Nanobody variants against a bacterial acyl carrier protein

The target was a bacterial acyl carrier protein, a member of the family of small helical proteins that hold acyl chains during biosynthesis. Its site was a largely hydrophobic helical surface, bordered by loops carrying polar and acidic side chains.

Target sequence: MTQVDTSLSESIAKLIEQASSGLVTQQLALDERSNLLEKGFSSLSFLQLIDSIETTYGVYIDLEEDTTFLGRVSGIVRFLKEQNVE

Starting nanobody: EVQLLESGGGEVQPGGSLRLSCAASGFTFSDYLNSWYRQAPGKQREWVSTIDKSGVTLYAESVKGRFTISRDNAKNTLYLQMSSLRAEDTAVYYCATIYLYGPGGEVVLKAYWGQGTLVTVKP

Computed backbone of the complex, before any changes:
């Protein structure tokens, strides 16, 4: 994991904690052994997370496309790197 | 057959109010997340507000305090009450129903969209 990936992962973990009102802590978010749905993320938490990611990184997440990447920090990092976010 | 039909759009002066409606057929709104989105000319579709199955509401920061989402389960209808309207609120407003489906560790969010209703706030 590069320094850029670590910094981005930490930023995303903060957004995850905020989107779940603390239900999923930053440390739990970074635990890749389970996805956010298994950790207790609701549909509402996912929508809040999407809004936060779009706002923070200036990207667009199209709900008509594949959204499975939202389940793990690593998936979100990969998505953001494909959008040229560092 | 699932259908979402928005209405209530129109022209309004700055500071004015409008109430948007979205009638659902072919499914029950209260079983899902229901949202309003908007799309201004030349921009991506932008989330505005969501009401969940339990009635918990969320708002984008840009509309917080000015817009109110609600749902009438007996009429199977979603509403957006808009007040203190500004020129930047000019957009086509879309009703959406959002599903979460994630078997085997997948997160699948899908949306059904209405056709949209135009809101124009005069400069």
């Amino acid at each position: 994991m590069t320094q850029v990936d670590t910094s981005l992962s930490e930023s995303i973990a903060k957004l995850i904690e905020q989107a779940s009102s603390g239900l999923v802590t930053q440390q739990l978010a970074l635990d890749e052994r389970s996805n956010l749905l298994e950790k207790g993320f609701s549909s509402l938490s996912f929508l809040q997370l999407i809004d936060s990611i779009e706002t923070t990184y200036g990207v667009y997440i199209d709900l008509e496309e594949d959204t499975t990447f939202l389940g793990r920090v690593s998936g979100i990092v990969r998505f953001l790197k494909e959008q040229n976010v560092e | 057959e699932v259908q979402l039909l928005e209405s209530g759009g129109g022209e309004v002066q700055p500071g004015g109010s409008l109430r948007l409606s979205c009638a659902a057929s072919g499914f029950t709104f209260s079983d899902y997340l229901n949202s309003w989105y908007r799309q201004a000319p030349g921009k991506q579709r932008e989330w505005v507000s969501t009401i969940d199955k339990s009635g918990v509401t969320l708002y984008a920061e840009s509309v917080k305090g000015r817009f109110t989402i609600s749902r009438d389960n007996a009429k199977n209808t979603l509403y957006l009450q808009m007040s203190s309207l500004r020129a930047e609120d000019t957009a086509v407003y879309y009703c959406a129903t959002i599903y979460l489906y994630g078997p085997g560790g997948e997160v699948v969010l899908k949306a059904y969209w209405g056709q949209g209703t135009l809101v124009t706030v005069k400069p």

All structures, contacts and outcomes described here were computed predictions, with no experimental test behind them. Numbering is sequential along each chain and follows no antibody scheme. Each mutant was built on the best design so far, the incumbent, and its edits were carried forward only if it ranked higher.

At the start, the nanobody's CDR3 laid I98, L100, V107, L109 and A111 across a patch that included target F46, L47 and L63. Backbone hydrogen bonds tied G105 to target N35 and L109 to target T67. L33 in CDR1, with T50 and L58 in CDR2, gathered around target L44. From the framework, Q44, W47 and W113 met target Y60, D51 and E64, respectively.

The first mutant combined L58Y in CDR2 with G102R and G105S in CDR3, and ranked about level with the start. The tyrosine kept the leucine's contact with target L44 but lost target Q48. The arginine reached target L37, where glycine had had no steady partner, and the serine preserved the backbone bond to target N35. Elsewhere, L109 gained a contact while I98 and V107 gave some up, so gains and losses may have cancelled.

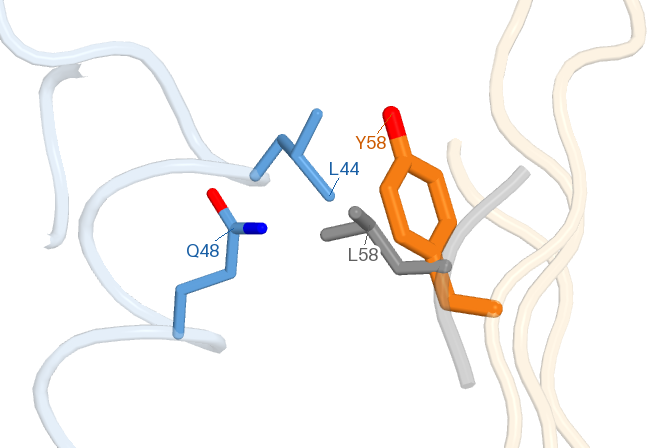
L58Y beside target L44 and Q48, with the old side chain in gray, the new one in orange and target residues in blue. The close-ups each come from a single predicted structure, whose polar contacts are dashed; the text counts only contacts that most of the models share.

T50Q in CDR2, together with L100N and V107S in CDR3, ranked far lower. T50 had rested on target L44, L100 on target S43 and F46, and V107 on target L37, F46 and G71. The mutant could not be placed reliably on the target. Stripping hydrophobic cover from target F46 was a plausible cause, though no single edit could be blamed.

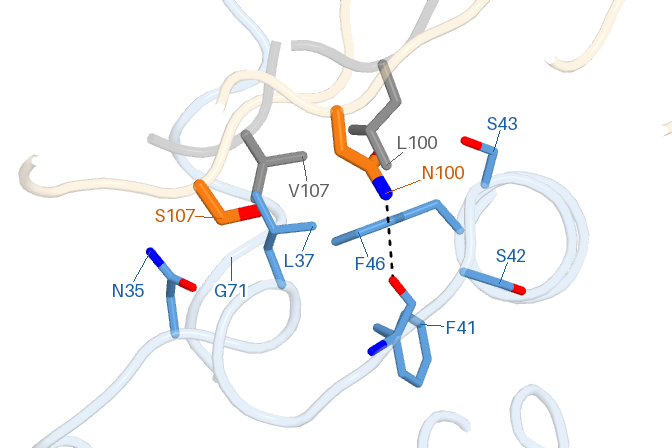
V107S and L100N, with target residues including L37, S43, F46 and G71.

L109N, alone in CDR3, was predicted to be very harmful. The leucine had lain against target F46, L63 and T67, and with asparagine no dependable binding arrangement emerged. The two side chains are similar in size, which pointed to polarity as the problem: an amide is costly to bury among nonpolar groups.

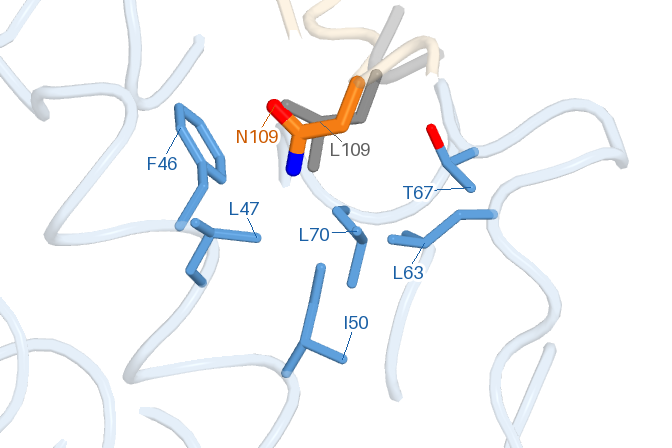
L109N among target F46, L47, I50, L63, T67 and L70.

L58A in CDR2 ranked higher and became the incumbent. Alanine touched target L44 and Q48, just as leucine had, so the contacts alone did not explain the gain. Perhaps a methyl group was enough here and let the nanobody settle against the helix with less crowding.

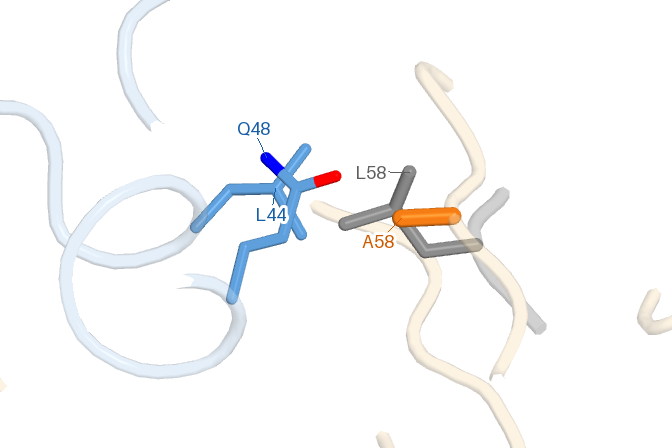
L58A next to target L44 and Q48.

With S35M in CDR1, the design ranked far lower. The serine had only grazed target L47, and the methionine mutant had no trustworthy placement on the target. A longer nonpolar side chain might have seemed a good partner for that leucine. It may instead have disturbed the nanobody's own packing, but the contacts could not establish this.

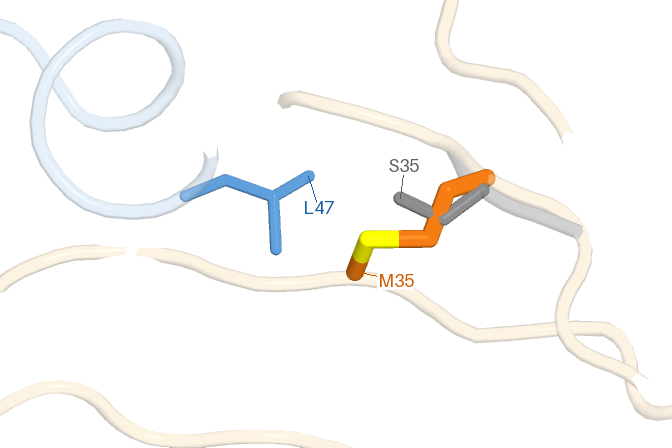
S35M near target L47.

A58I in CDR2 was predicted to be harmful. Isoleucine retained the contacts with target L44 and Q48, and A111 even picked up target L63. With alanine now ahead of both leucine and isoleucine, the simplest reading was that extra aliphatic bulk fitted this spot less well, even when it reached the same partners.

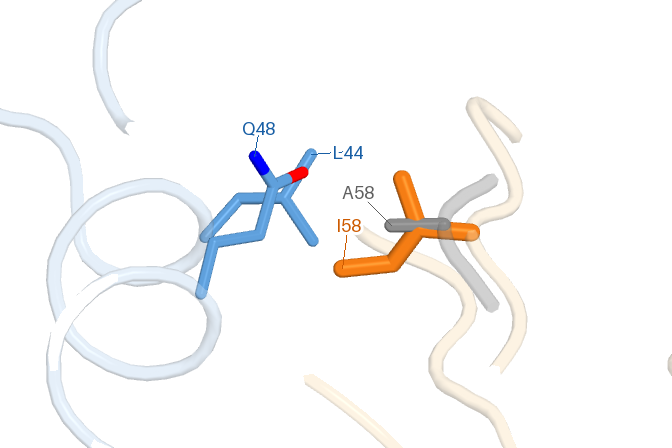
A58I alongside target L44 and Q48.

D52I, also in CDR2, ranked far below the incumbent. The aspartate had just brushed target L44, whereas isoleucine packed against it. L109 gained target F46, but T50 lost target L47 and A58 lost target Q48. The new contact may have come at the price of shifting the rest of CDR2 on the helix.

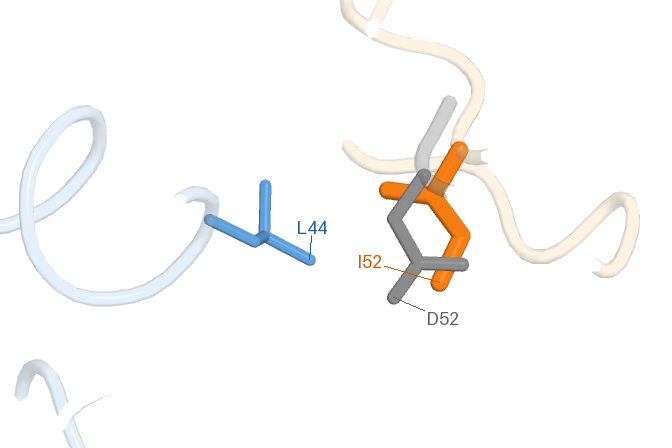
D52I beside target L44.

A mutant carrying S35Y in CDR1, V56Y in CDR2 and V108N in CDR3 left the ranking essentially unchanged. Y35 packed against target L47, Y56 kept the valine's contact with target L44, and position 108 still only skimmed target T67 and T68. In the framework, Q44 exchanged target Y60 for hydrogen bonds to the backbone of target E54 and V59, and R45 formed a salt bridge with target E54, while T50 and A58 lost some packing. Tolerance of tyrosine at 35, at least in this company, argued against size alone as the trouble with methionine.

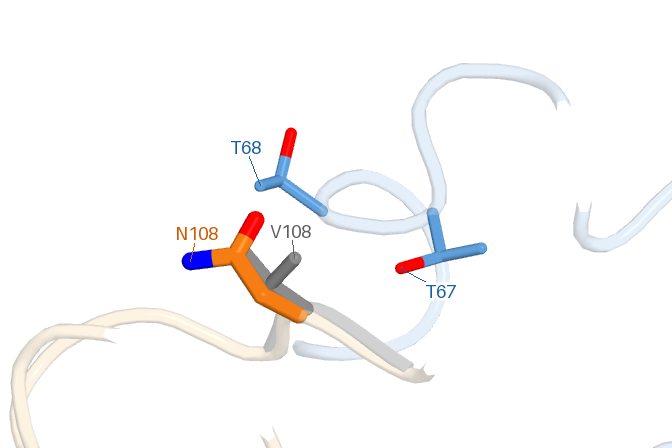
V108N near target T67 and T68.

G105N in CDR3 was predicted to be harmless, without being an improvement. The backbone bond to target N35 survived, and the new side chain both touched and hydrogen-bonded to target E38. A polar bond at the rim of an interface largely replaces bonds to water, which may be why it brought no advantage.

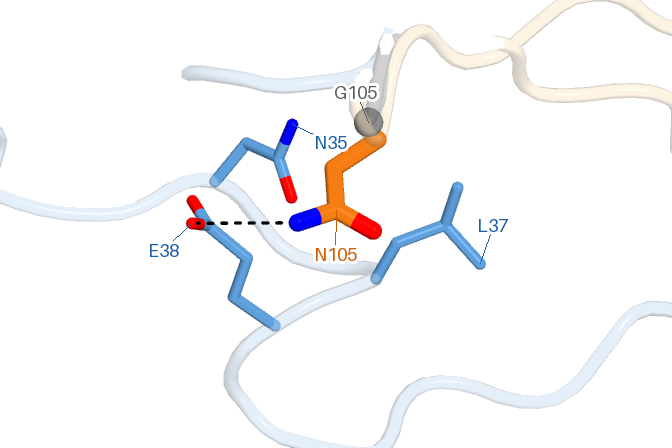
G105N with target N35, L37 and E38.

The neighbouring edit E106T ranked about the same as the incumbent. Glutamate and threonine each made only glancing contact with target N35, L37 and T68. Neither the negative charge nor the longer side chain seemed to matter much at this CDR3 position.

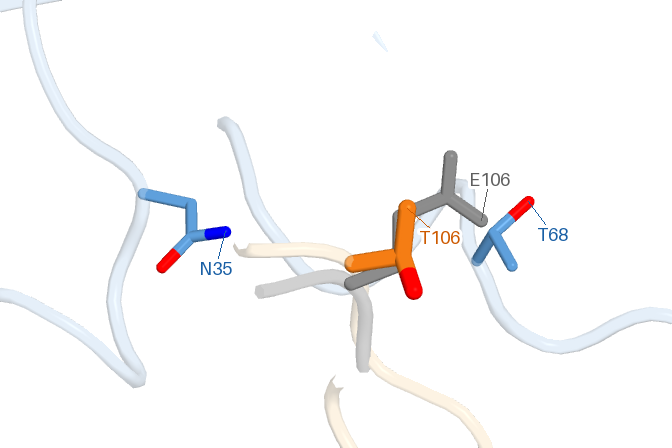
E106T near target N35 and T68.

L109M in CDR3 made no appreciable difference to the ranking. In this incumbent, the leucine's one steady interaction was its backbone bond to target T67. Methionine kept that and added packing against target F46 and L47. Unlike asparagine, it preserved the position's hydrophobic character, which probably explained its acceptance.

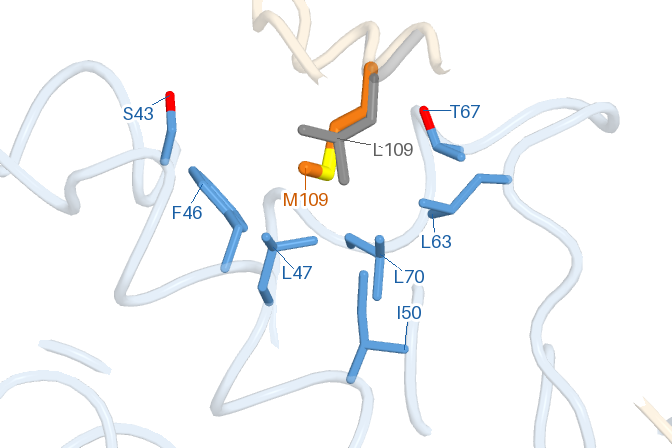
L109M amid target residues including F46, L47, L63 and T67.

L33D in CDR1, combined with I98Q and Y101G in CDR3, was predicted to be helpful, and all three edits were carried forward. Position 33 kept target S43 but released target L44. Glutamine held the isoleucine's contact with target L47 and extended to target S43, while G101 lightly touched target L37, where tyrosine had made no lasting contact. The framework also engaged further: Y37 met target L63, W47 met target L47, and R45 made a backbone hydrogen bond to target Y60. Polar neighbours may have suited the target serine, or glycine may have let CDR3 settle differently, but the credit belonged to the set.

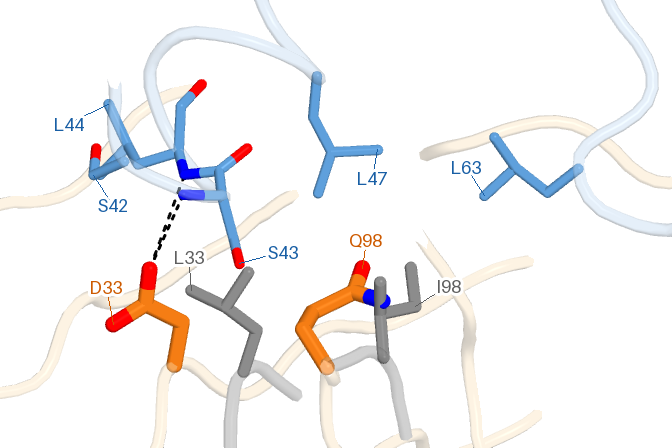
L33D and I98Q with target S42, S43, L44, L47 and L63.

T50M and T57L in CDR2, with Q98H in CDR3, ranked far lower. Methionine added target S43 to the threonine's contacts with target L44 and L47, while histidine kept target L47 but lost S43. Position 57 lost its faint touch on target L44. D33 gained a hydrogen bond to target S43, and W47 came away from target Q48. Crowding around the target serine was one possibility, though the three edits could not be separated.

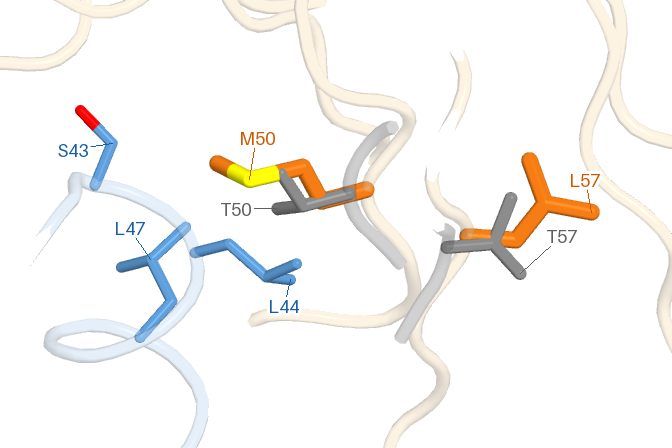
T50M and T57L with target S43, L44 and L47.

G105A in CDR3 ranked lower. Alanine maintained the backbone bond to target N35 and added contact with target E38. Around target S43, D33 traded packing for a hydrogen bond, L100 moved into contact and Q98 moved out. Since asparagine, and serine in combination, had been tolerated on earlier incumbents, a strict need for glycine was unlikely. A methyl group may simply have been a poorer neighbour for the target's carboxylate.

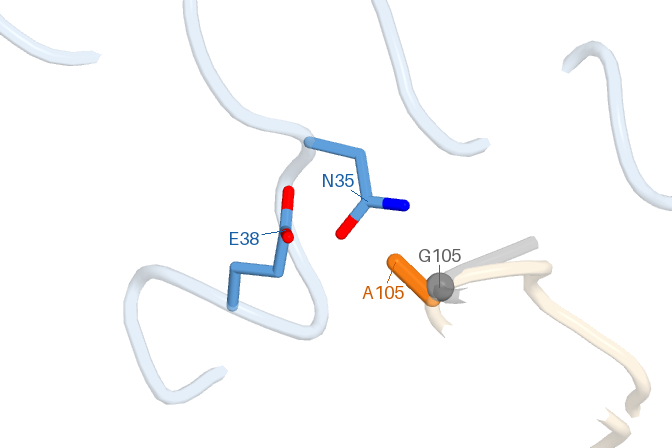
G105A beside target N35 and E38.

L109F in CDR3 was predicted to be neutral. Leucine had by now been contacting target S43 and L63, with its backbone bond to target T67. The phenyl ring spread across target F46, L47, I50, L63 and T67, but that bond disappeared, as did the one between R45 and target Y60. Broader hydrophobic contact apparently did no more than offset these losses.

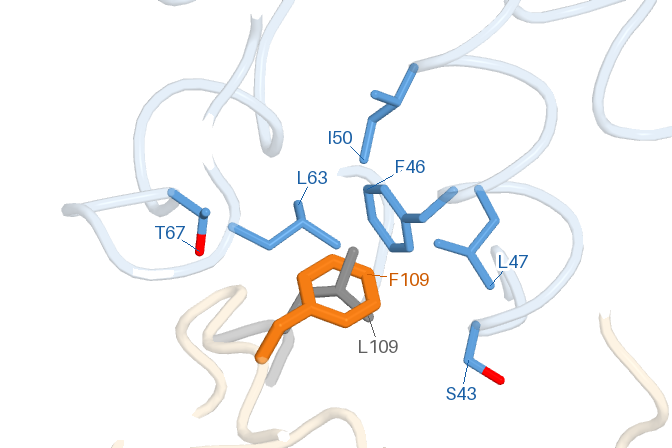
L109F among target S43, F46, L47, I50, L63 and T67.

At the same position, L109K ranked lower. Lysine kept none of the leucine's interactions and found no stable partner. D33 also lost its packing with target S43, A58 lost target Q48, and R45 lost its bond to target Y60. The charged amine presumably resisted burial in the hydrophobic patch, consistent with the asparagine result.

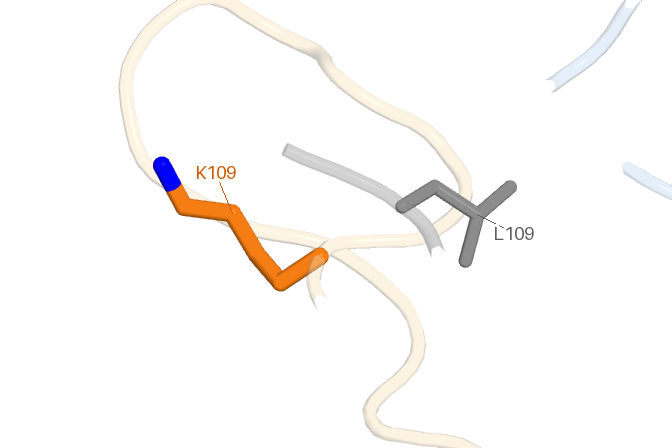
L109K, with the old binder laid onto the new pose and no target residue close enough to be drawn.

G102N in CDR3 ranked higher and was kept in the incumbent. Where glycine had made no consistent contact, asparagine hydrogen-bonded to target N35 and E38 and lay against target L37. V107 gained contact with target N35, although it gave up backbone bonds to target T67 and T68. A short amide that both donates and accepts hydrogen bonds seemed well matched to this polar edge. The arginine tried earlier, among other edits, had reached target L37 without making those bonds.

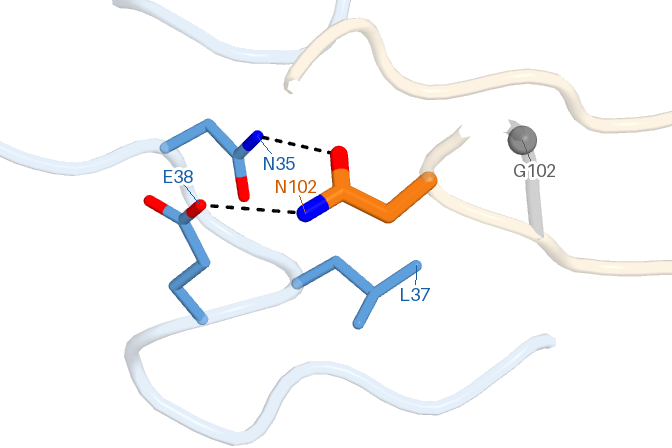
G102N with target N35, L37 and E38.

D33H in CDR1 was predicted to be strongly harmful. Histidine still touched target S43, and the changes lay elsewhere. Y37 lost target L63, R45 lost its bond to target Y60 and D52 lost target L44, while L100 and A111 gained target S43 and L63, respectively. The rigid ring may have tilted the nanobody, undoing framework contacts that had arrived with the mutant containing L33D.

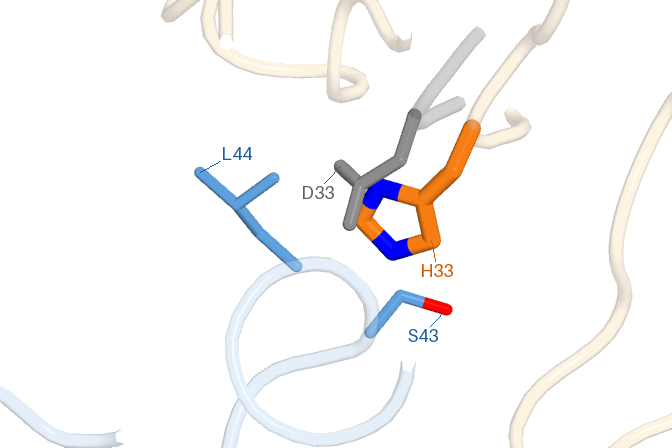
D33H next to target S43 and L44.

D52Y in CDR2, with G101F and N102G in CDR3, ranked far lower. D52 had been lying against target L44, G101 had grazed target L37, and N102 had bonded to target N35 and E38. No convincing complex was obtained for the mutant. It removed an asparagine already predicted to help and put aromatic rings in place of two small residues, and any of these changes could have contributed.

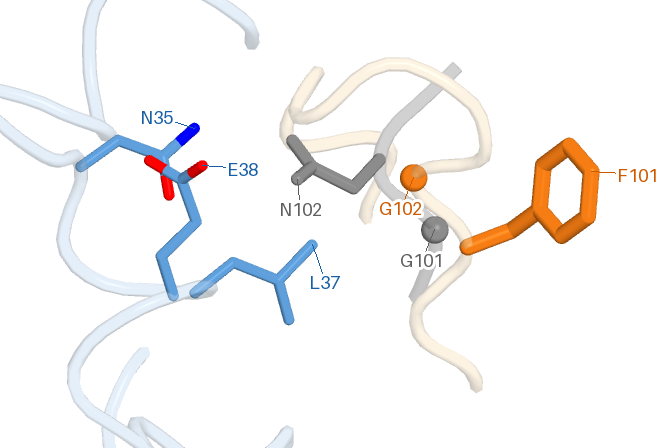
N102G and G101F near target N35, L37 and E38.

The best design overall was the incumbent carrying L33D, L58A, I98Q, Y101G and G102N. It ranked far higher than the start, and its interface was predicted with confidence.

Final sequence: EVQLLESGGGEVQPGGSLRLSCAASGFTFSDYDNSWYRQAPGKQREWVSTIDKSGVTAYAESVKGRFTISRDNAKNTLYLQMSSLRAEDTAVYYCATQYLGNPGGEVVLKAYWGQGTLVTVKP

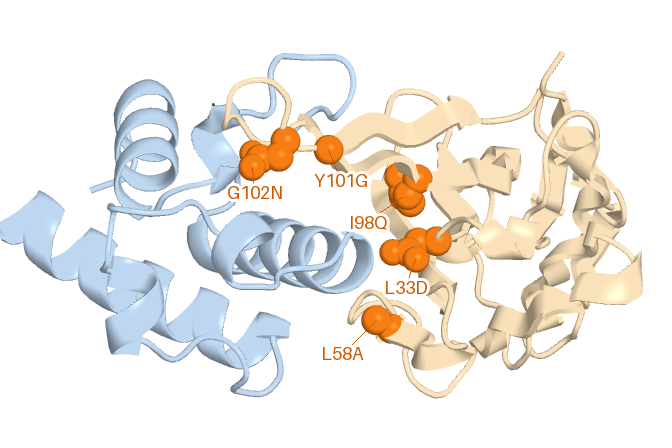
The whole final complex, with the target in pale blue, the binder in pale orange and the side chains that differ from the start as orange spheres.

Taken together, the predictions favored a hydrophobic CDR3 surface, formed by L100, V107 and L109, over the patch around target F46 and L63. Position 109 accepted leucine, methionine or phenylalanine, but fared poorly with asparagine or lysine. At the polar edge formed by target N35 and E38, they favored asparagine at 102, with glycine or a small polar residue at 105 in preference to alanine. Near target S43, the preferred combination was D33 and Q98, accompanied by G101 further along CDR3.

Against target L44 and Q48, the predictions favored compact CDR2 side chains, namely alanine at 58 and aspartate at 52, with threonine retained at 50. Framework residues Y37, Q44, R45, W47 and W113 extended the interface, though they were never varied. The other single substitutions to avoid were histidine at 33, methionine at 35 and isoleucine at 52 or 58. Added contact was often no advantage in itself, particularly when it came with the loss of contacts elsewhere on the target.